# Side-chain mutations in a minibinder against a GIY-YIG domain-containing protein

The site on this GIY-YIG domain-containing protein poses a mixed chemical problem: a largely helical surface of alanine, glycine and leucine lies among both acidic and basic side chains. A binder has to cover the nonpolar atoms while accommodating charges of either sign.

Target sequence: MPELAESAPVAKPWFVYLVRAENGALYCGISDDPQRRFAQHQSGKGARFFHSSPAQALVFVEACADKGEALRREIAIKRMKKAAKEALILGWERAETIGLTEVPG

Starting minibinder, 91 residues: GPEERAKAEQALRHVEELVRSARFGPNIERAARAGDDERLEGFYEVVKLHRDRVRRIAREHPGHPEIQARYREIDAQYRELKALRAERRAQ

The two are predicted to dock like this:
Amino acid sequence: MPELAESAPVAKPWFVYLVRAENGALYCGISDDPQRRFAQHQSGKGARFFHSSPAQALVFVEACADKGEALRREIAIKRMKKAAKEALILGWERAETIGLTEVPG
Amino acid sequence: GPEERAKAEQALRHVEELVRSARFGPNIERAARAGDDERLEGFYEVVKLHRDRVRRIAREHPGHPEIQARYREIDAQYRELKALRAERRAQ
């Protein structure tokens, strides 16, 4: 039985994510480390989108198999209207918080 | 082989997450009672987005019964919401 699987590094996934600005606006991006990228946005070293309204919270993160998938997901999410992005965030919060139970909306 | 089995297990975990994150039943009911068509449209877009991705994954795993079952589940949710959307637009 080969034992190489335990010693091999796992390919790093890419993520599509949403960041909420203080004025309620939503920024969509991709990263291989969304927590680090959010910190960059928060510190002013990230996207110019946050120039006039600082990054407040990382509100959606979805793992993708590779960067190409993340780019396709980013395009799809960017085309959504605000209500759809809010629905996406709601579903993600429930999946992260309630993998065990569902809470009525 | 083991690599194919690992990919299928990861795919199943992913489709289960997508299906779980698209369960908007109570939210849809509340929005419909409130006449909040903007919010209903938002739920429709997300359910469609996740269903389309689950469909692509299911096509990559045609012999995997659990993945196929998850696709049928979210596809049914999508069809119900699409029908509700069409009925409300006709009123």

Initially, binder S21, F24, F43 and V46 lie along the target helix bearing A84, A87, L88, L90 and G91, while binder N27 and R53 meet charged target residues. Each step mutates the incumbent, the best design so far, and is compared with it. All structures and outcomes are computed rather than measured, so every effect on binding is a prediction.

## Step 1: N27Y+V46W

The N27Y+V46W variant is dropped, with far worse predicted binding. In the incumbent, binder N27 (helix 2) hydrogen-bonds to target R94, and binder V46 (helix 3) rests against target A84, A87 and L88. The variant cannot be placed reliably on the target. Tryptophan may be too bulky for the valine's space, although either mutation could be responsible.

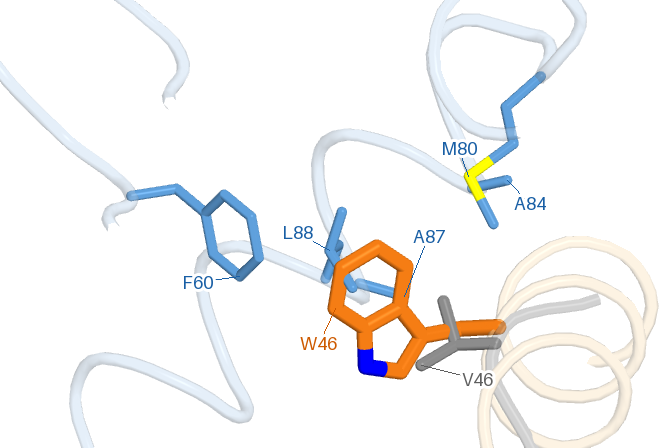
V46W, laid onto the earlier design's pose near target A84, A87 and L88, with the old side chain gray, the new one orange and target residues blue. The close-ups each come from a single predicted structure, whose polar contacts are dashed; only those that persist from model to model count as bonds in the text.

## Step 2: L18V+E45Y

Of the incumbent and the L18V+E45Y variant, the better predicted binder is the incumbent. Shortening binder L18 (helix 1) removes its faint contact with target E62 and R73. In binder helix 3, E45 sits against target A84, whereas tyrosine only grazes target M80 and A84. Looser packing at either position could explain the loss.

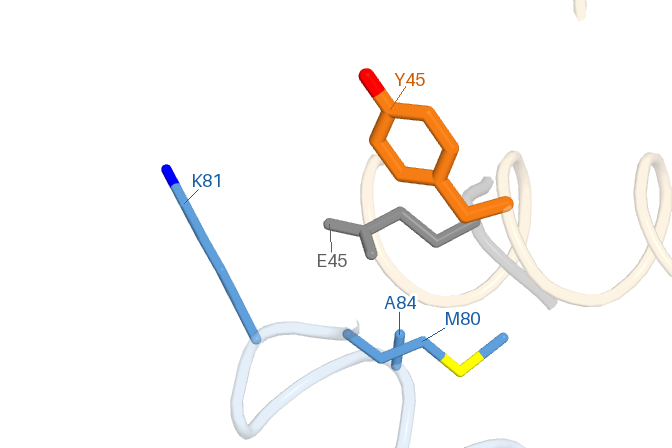
E45Y beside target M80, K81 and A84.

## Step 3: R23P+F43L

By the model's reckoning, R23P+F43L binds far more weakly than the incumbent. Binder R23, in a loop, originally brushes target R94, and binder F43 (helix 3) covers target A87 and L90. No dependable bound arrangement emerges for the variant. Proline may distort the loop, leucine may replace the flat ring poorly, or both.

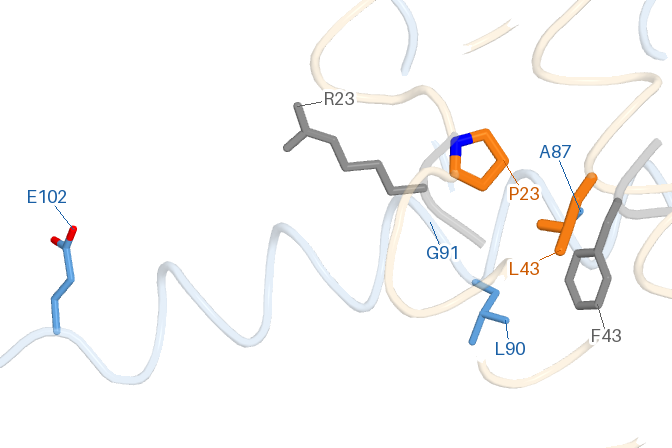
F43L and R23P with target A87, L90, G91 and E102.

## Step 4: H14R

With H14R, predicted affinity holds, and the mutation is not retained. Binder H14 (helix 1) lightly touches target E62 and A63, and arginine is similarly peripheral, near target A63 and A65. The added charge finds no salt-bridge partner here, which may explain the unchanged result.

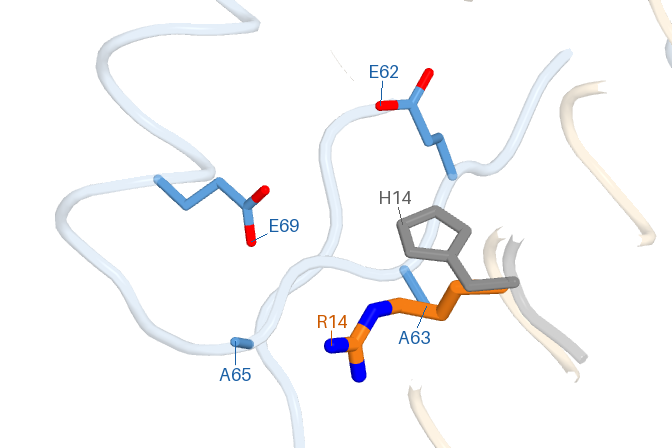
H14R near target E62, A63, A65 and E69.

## Step 5: R20N+L49A

The R20N+L49A variant brings no predicted gain or loss, so the starting design stays. Binder position 20 (helix 1) gives up a marginal contact with target A95, and position 49 (helix 3) loses its packing against target R73 and M80. That packing may contribute little, or be offset by new contact between binder E45 and target M80.

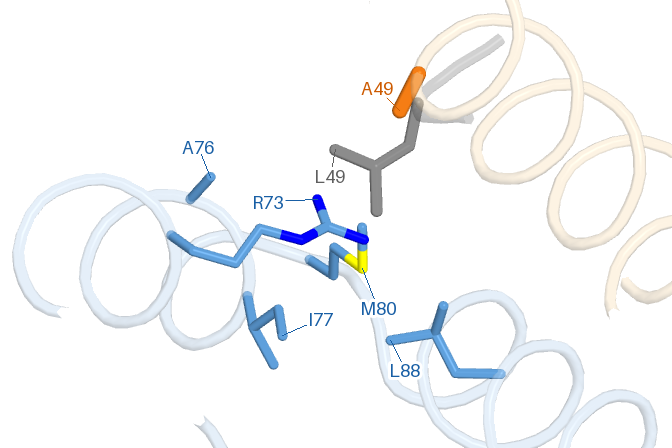
L49A facing target R73, I77 and M80.

## Step 6: N27D

Between the incumbent and N27D, the prediction favors the variant, which becomes the new incumbent. The hydrogen bond from binder N27 to target R94 becomes a salt bridge. Aspartate is nearly the size and shape of asparagine, so it probably adds charge attraction without demanding more room. Binder R53 also gains a hydrogen bond to the backbone of target A63.

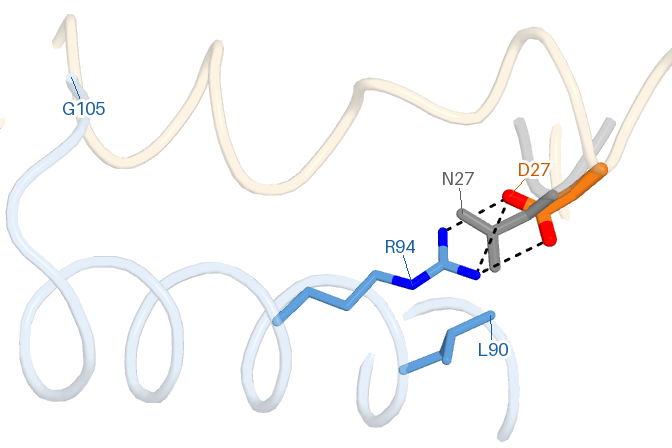
N27D with target L90, R94 and G105.

## Step 7: R20E+E38V

The model rates R20E+E38V a weaker binder than the incumbent. Binder position 20 trades slight contact with target A95 for packing against target L100. In binder helix 3, E38 rests on target A83, which the shorter valine scarcely reaches. The cost could lie in that lost packing or in either change of charge.

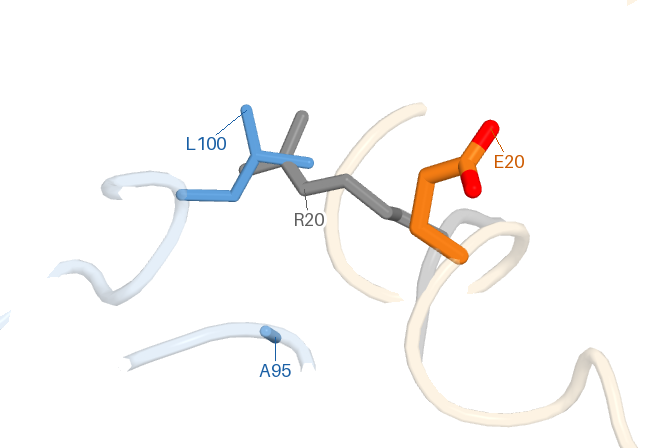
R20E near target A95 and L100.

## Step 8: E17Y

As a result of E17Y, predicted affinity increases, and the mutation joins N27D in the incumbent. Binder E17 (helix 1) sits near the like charge of target E96. Tyrosine instead settles against target E62, W92, A95 and T101. The gain plausibly combines relief of repulsion with burial of a broad aromatic surface.

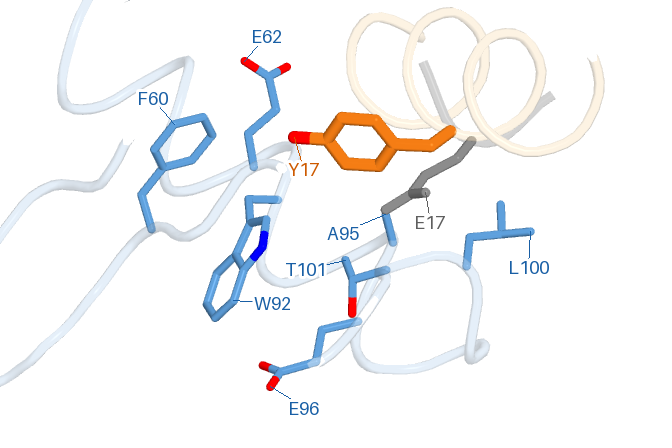
E17Y among target E62, W92, A95, E96 and T101.

## Step 9: F43Q

The F43Q variant is discarded, as it is predicted to bind far worse. Binder F43 lies against target A87, which glutamine hardly contacts. Binder F24 also loses its packing against target A87 and G91, and binder D27 loses its salt bridge to target R94. This single mutation suggests that the nonpolar ring helps seat binder helix 2 as well as making its own contact.

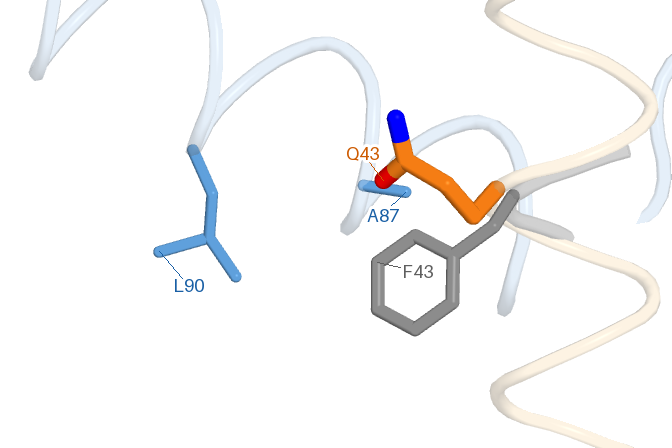
F43Q beside target A87 and L90.

## Step 10: E16L

Of the incumbent and the E16L variant, neither is the better predicted binder, and the incumbent stays. At binder position 16 (helix 1), glutamate and leucine alike only skim target L100. Added hydrophobicity presumably earns little without burial.

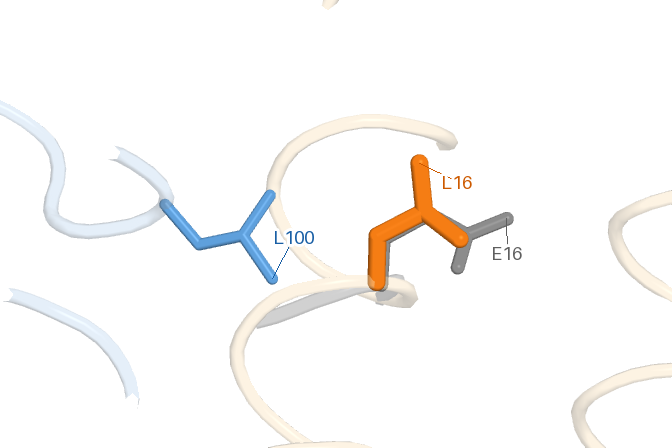
E16L near target L100.

## Step 11: E3S

As modelled, E3S binds as well as the incumbent and is not carried forward. Neither glutamate nor serine at binder position 3, early in helix 1, keeps a persistent contact with the target, consistent with a position outside the interface.

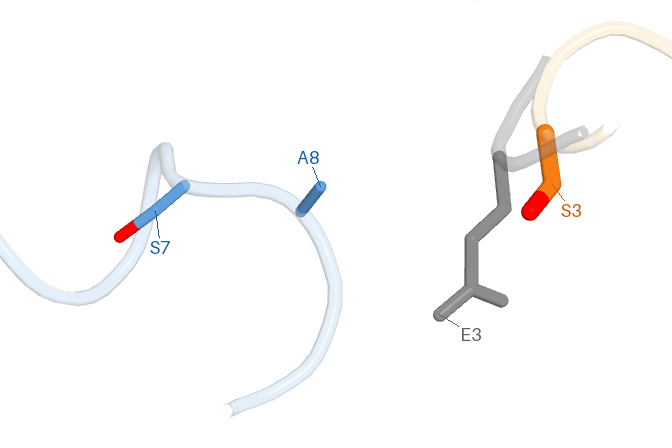
E3S with target S7 and A8.

## Step 12: D27G+R53K

With D27G+R53K, predicted affinity decreases. Glycine at binder position 27 forfeits the salt bridge to target R94. Lysine at binder position 53 (helix 3) preserves the arginine's salt bridges to target E62 and E69, though not its packing against E69. Binder Y17 also loses its packing against target E62. Step 6 makes D27G the likelier cause, but the two mutations are not separated.

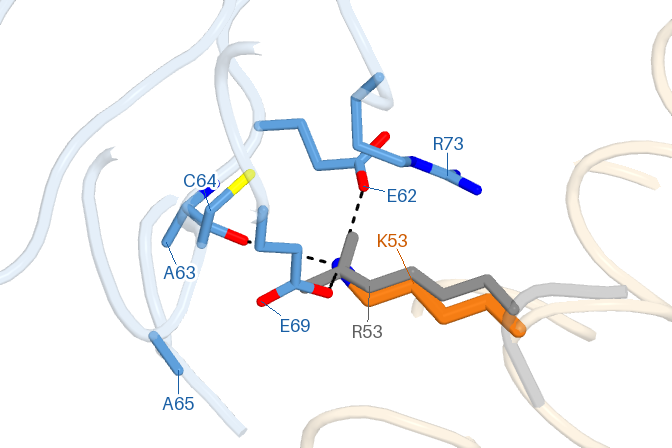
R53K among target E62, A63, E69 and R73.

## Step 13: H14R+E45M

The H14R+E45M variant is kept, with better predicted binding, and both mutations enter the incumbent. Where binder H14 only grazes target E62 and A63, arginine forms a salt bridge with target E102. Binder M45 touches target M80 and A84 lightly, replacing the glutamate's packing against A84.

H14R alone is neutral in step 4, in a design lacking D27 and Y17. The gain may therefore reflect the new salt bridge in this background, removal of a charge beside nonpolar target residues, or both.

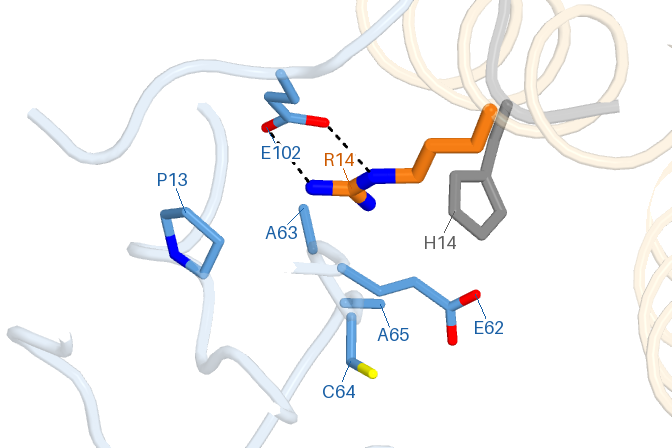
H14R with target E62, A63 and E102.

## Step 14: R53Y

Between the incumbent and R53Y, the prediction favors neither, so arginine stays. Binder position 53 loses its salt bridges to target E62 and E69, but tyrosine lies against target E69 and R73 and hydrogen-bonds to the target backbone at A65 instead of A63. Binder R56 takes up a salt bridge with target E69. These exchanges appear to balance.

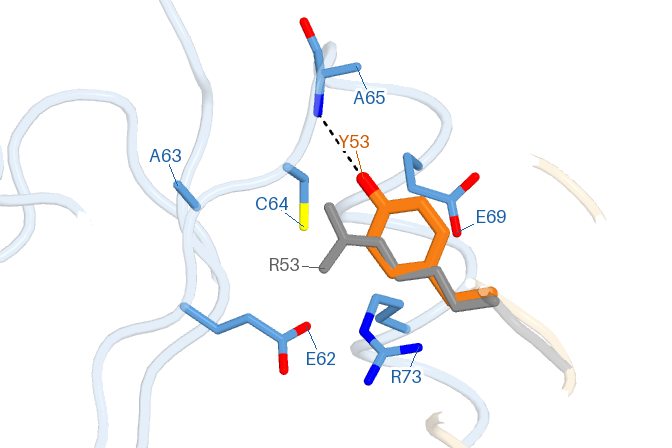
R53Y among target E62, A65, E69 and R73.

## Step 15: E16Y

By the model's reckoning, E16Y is as good a binder as the incumbent, which remains in place. Tyrosine at binder position 16, like glutamate and leucine, makes only glancing contact with target L100. Even a large ring seems to find little to cover from here.

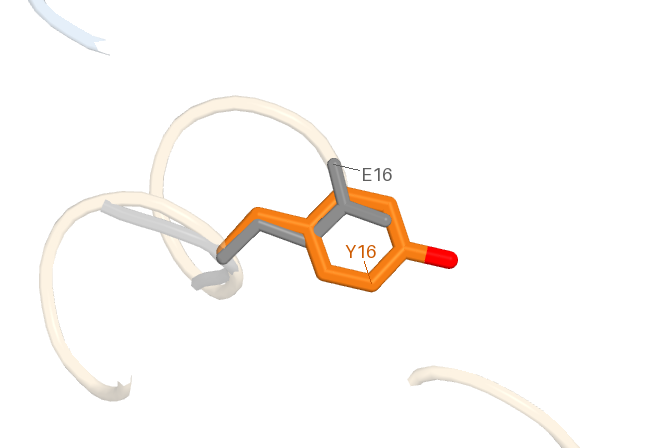
E16Y, with no target residue close enough to be drawn.

## Step 16: L18Y+F24Q

As a result of L18Y+F24Q, predicted affinity falls steeply. Binder position 18 goes from marginal contact to packing and hydrogen bonding with target E62. Binder F24 (helix 2), however, covers target A87, L90 and G91, whereas glutamine offers only a hydrogen bond to the A87 backbone. Binder R14 also switches from target E102 to E69. Uncovering the nonpolar patch is a plausible cause, though crowding by binder Y18 cannot be excluded.

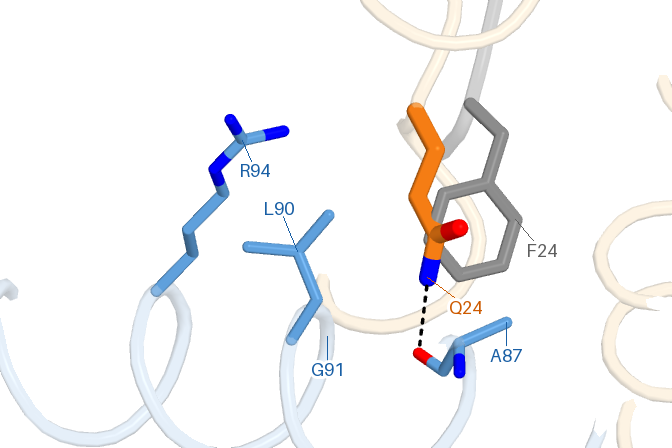
F24Q facing target A87, L90, G91 and R94.

## Step 17: S21Q

The S21Q variant is dropped for worse predicted binding. Binder S21 (helix 1) sits against target G91, and glutamine extends to target W92 as well. Binder Y17 gains a hydrogen bond to target W92 but loses packing against it and target E62, while the salt bridge from binder R14 to target E102 disappears. The longer side chain probably displaces its neighbors.

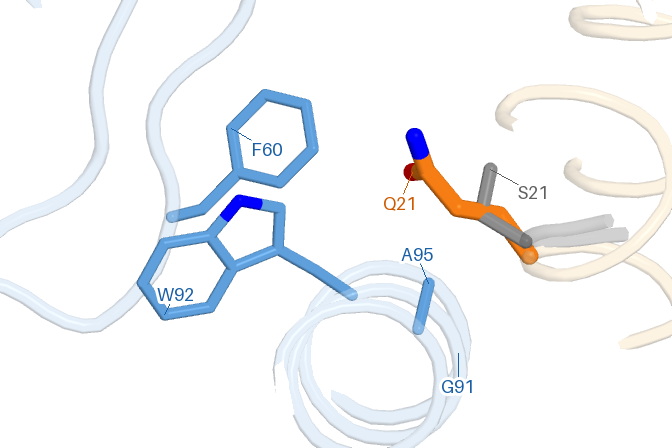
S21Q beside target F60, G91, W92 and A95.

## The final design

The best design overall is that of step 13, carrying H14R+E17Y+N27D+E45M. It is predicted to bind far better than the starting design, and its interface is modelled with confidence.

Final sequence: GPEERAKAEQALRRVEYLVRSARFGPDIERAARAGDDERLEGFYMVVKLHRDRVRRIAREHPGHPEIQARYREIDAQYRELKALRAERRAQ

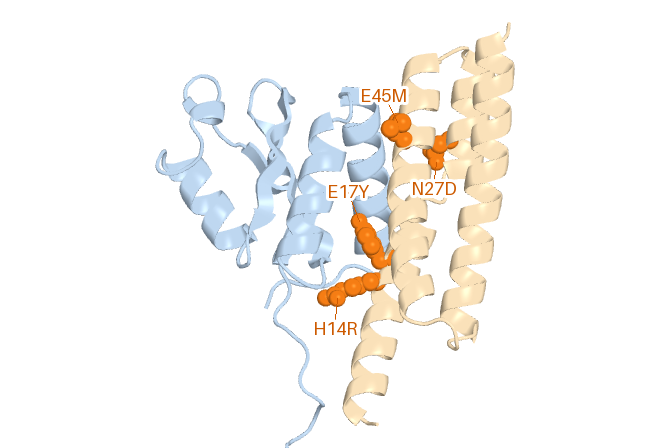
The final complex, with the target pale blue, the binder pale orange and side chains that differ from the start as orange spheres.

## What the target asks of a binder

The predictions favor aromatic cover for the target's nonpolar helical surface: binder F43 on target A87, binder F24 across target A87, L90 and G91, and binder Y17 against target W92 and A95. Single mutations support F43 and Y17, while the evidence for F24 comes from a pair. Nearby, compact side chains are favored, namely serine at binder position 21 and, less certainly, valine at 46.

Around this core, the predictions favor complementary charge, most clearly binder D27 opposite target R94. Binder R14, opposite target E102, is supported only together with M45. Binder position 53 accepts arginine or tyrosine, and positions 3 and 16 are indifferent to the replacements tried.

The changes to avoid, on these predictions, are polar replacements for the binder's interface phenylalanines, extra bulk opposite target G91 and probably L88, and an acidic side chain beside target E96. A new hydrogen bond is not expected to help when it comes at the expense of aromatic packing.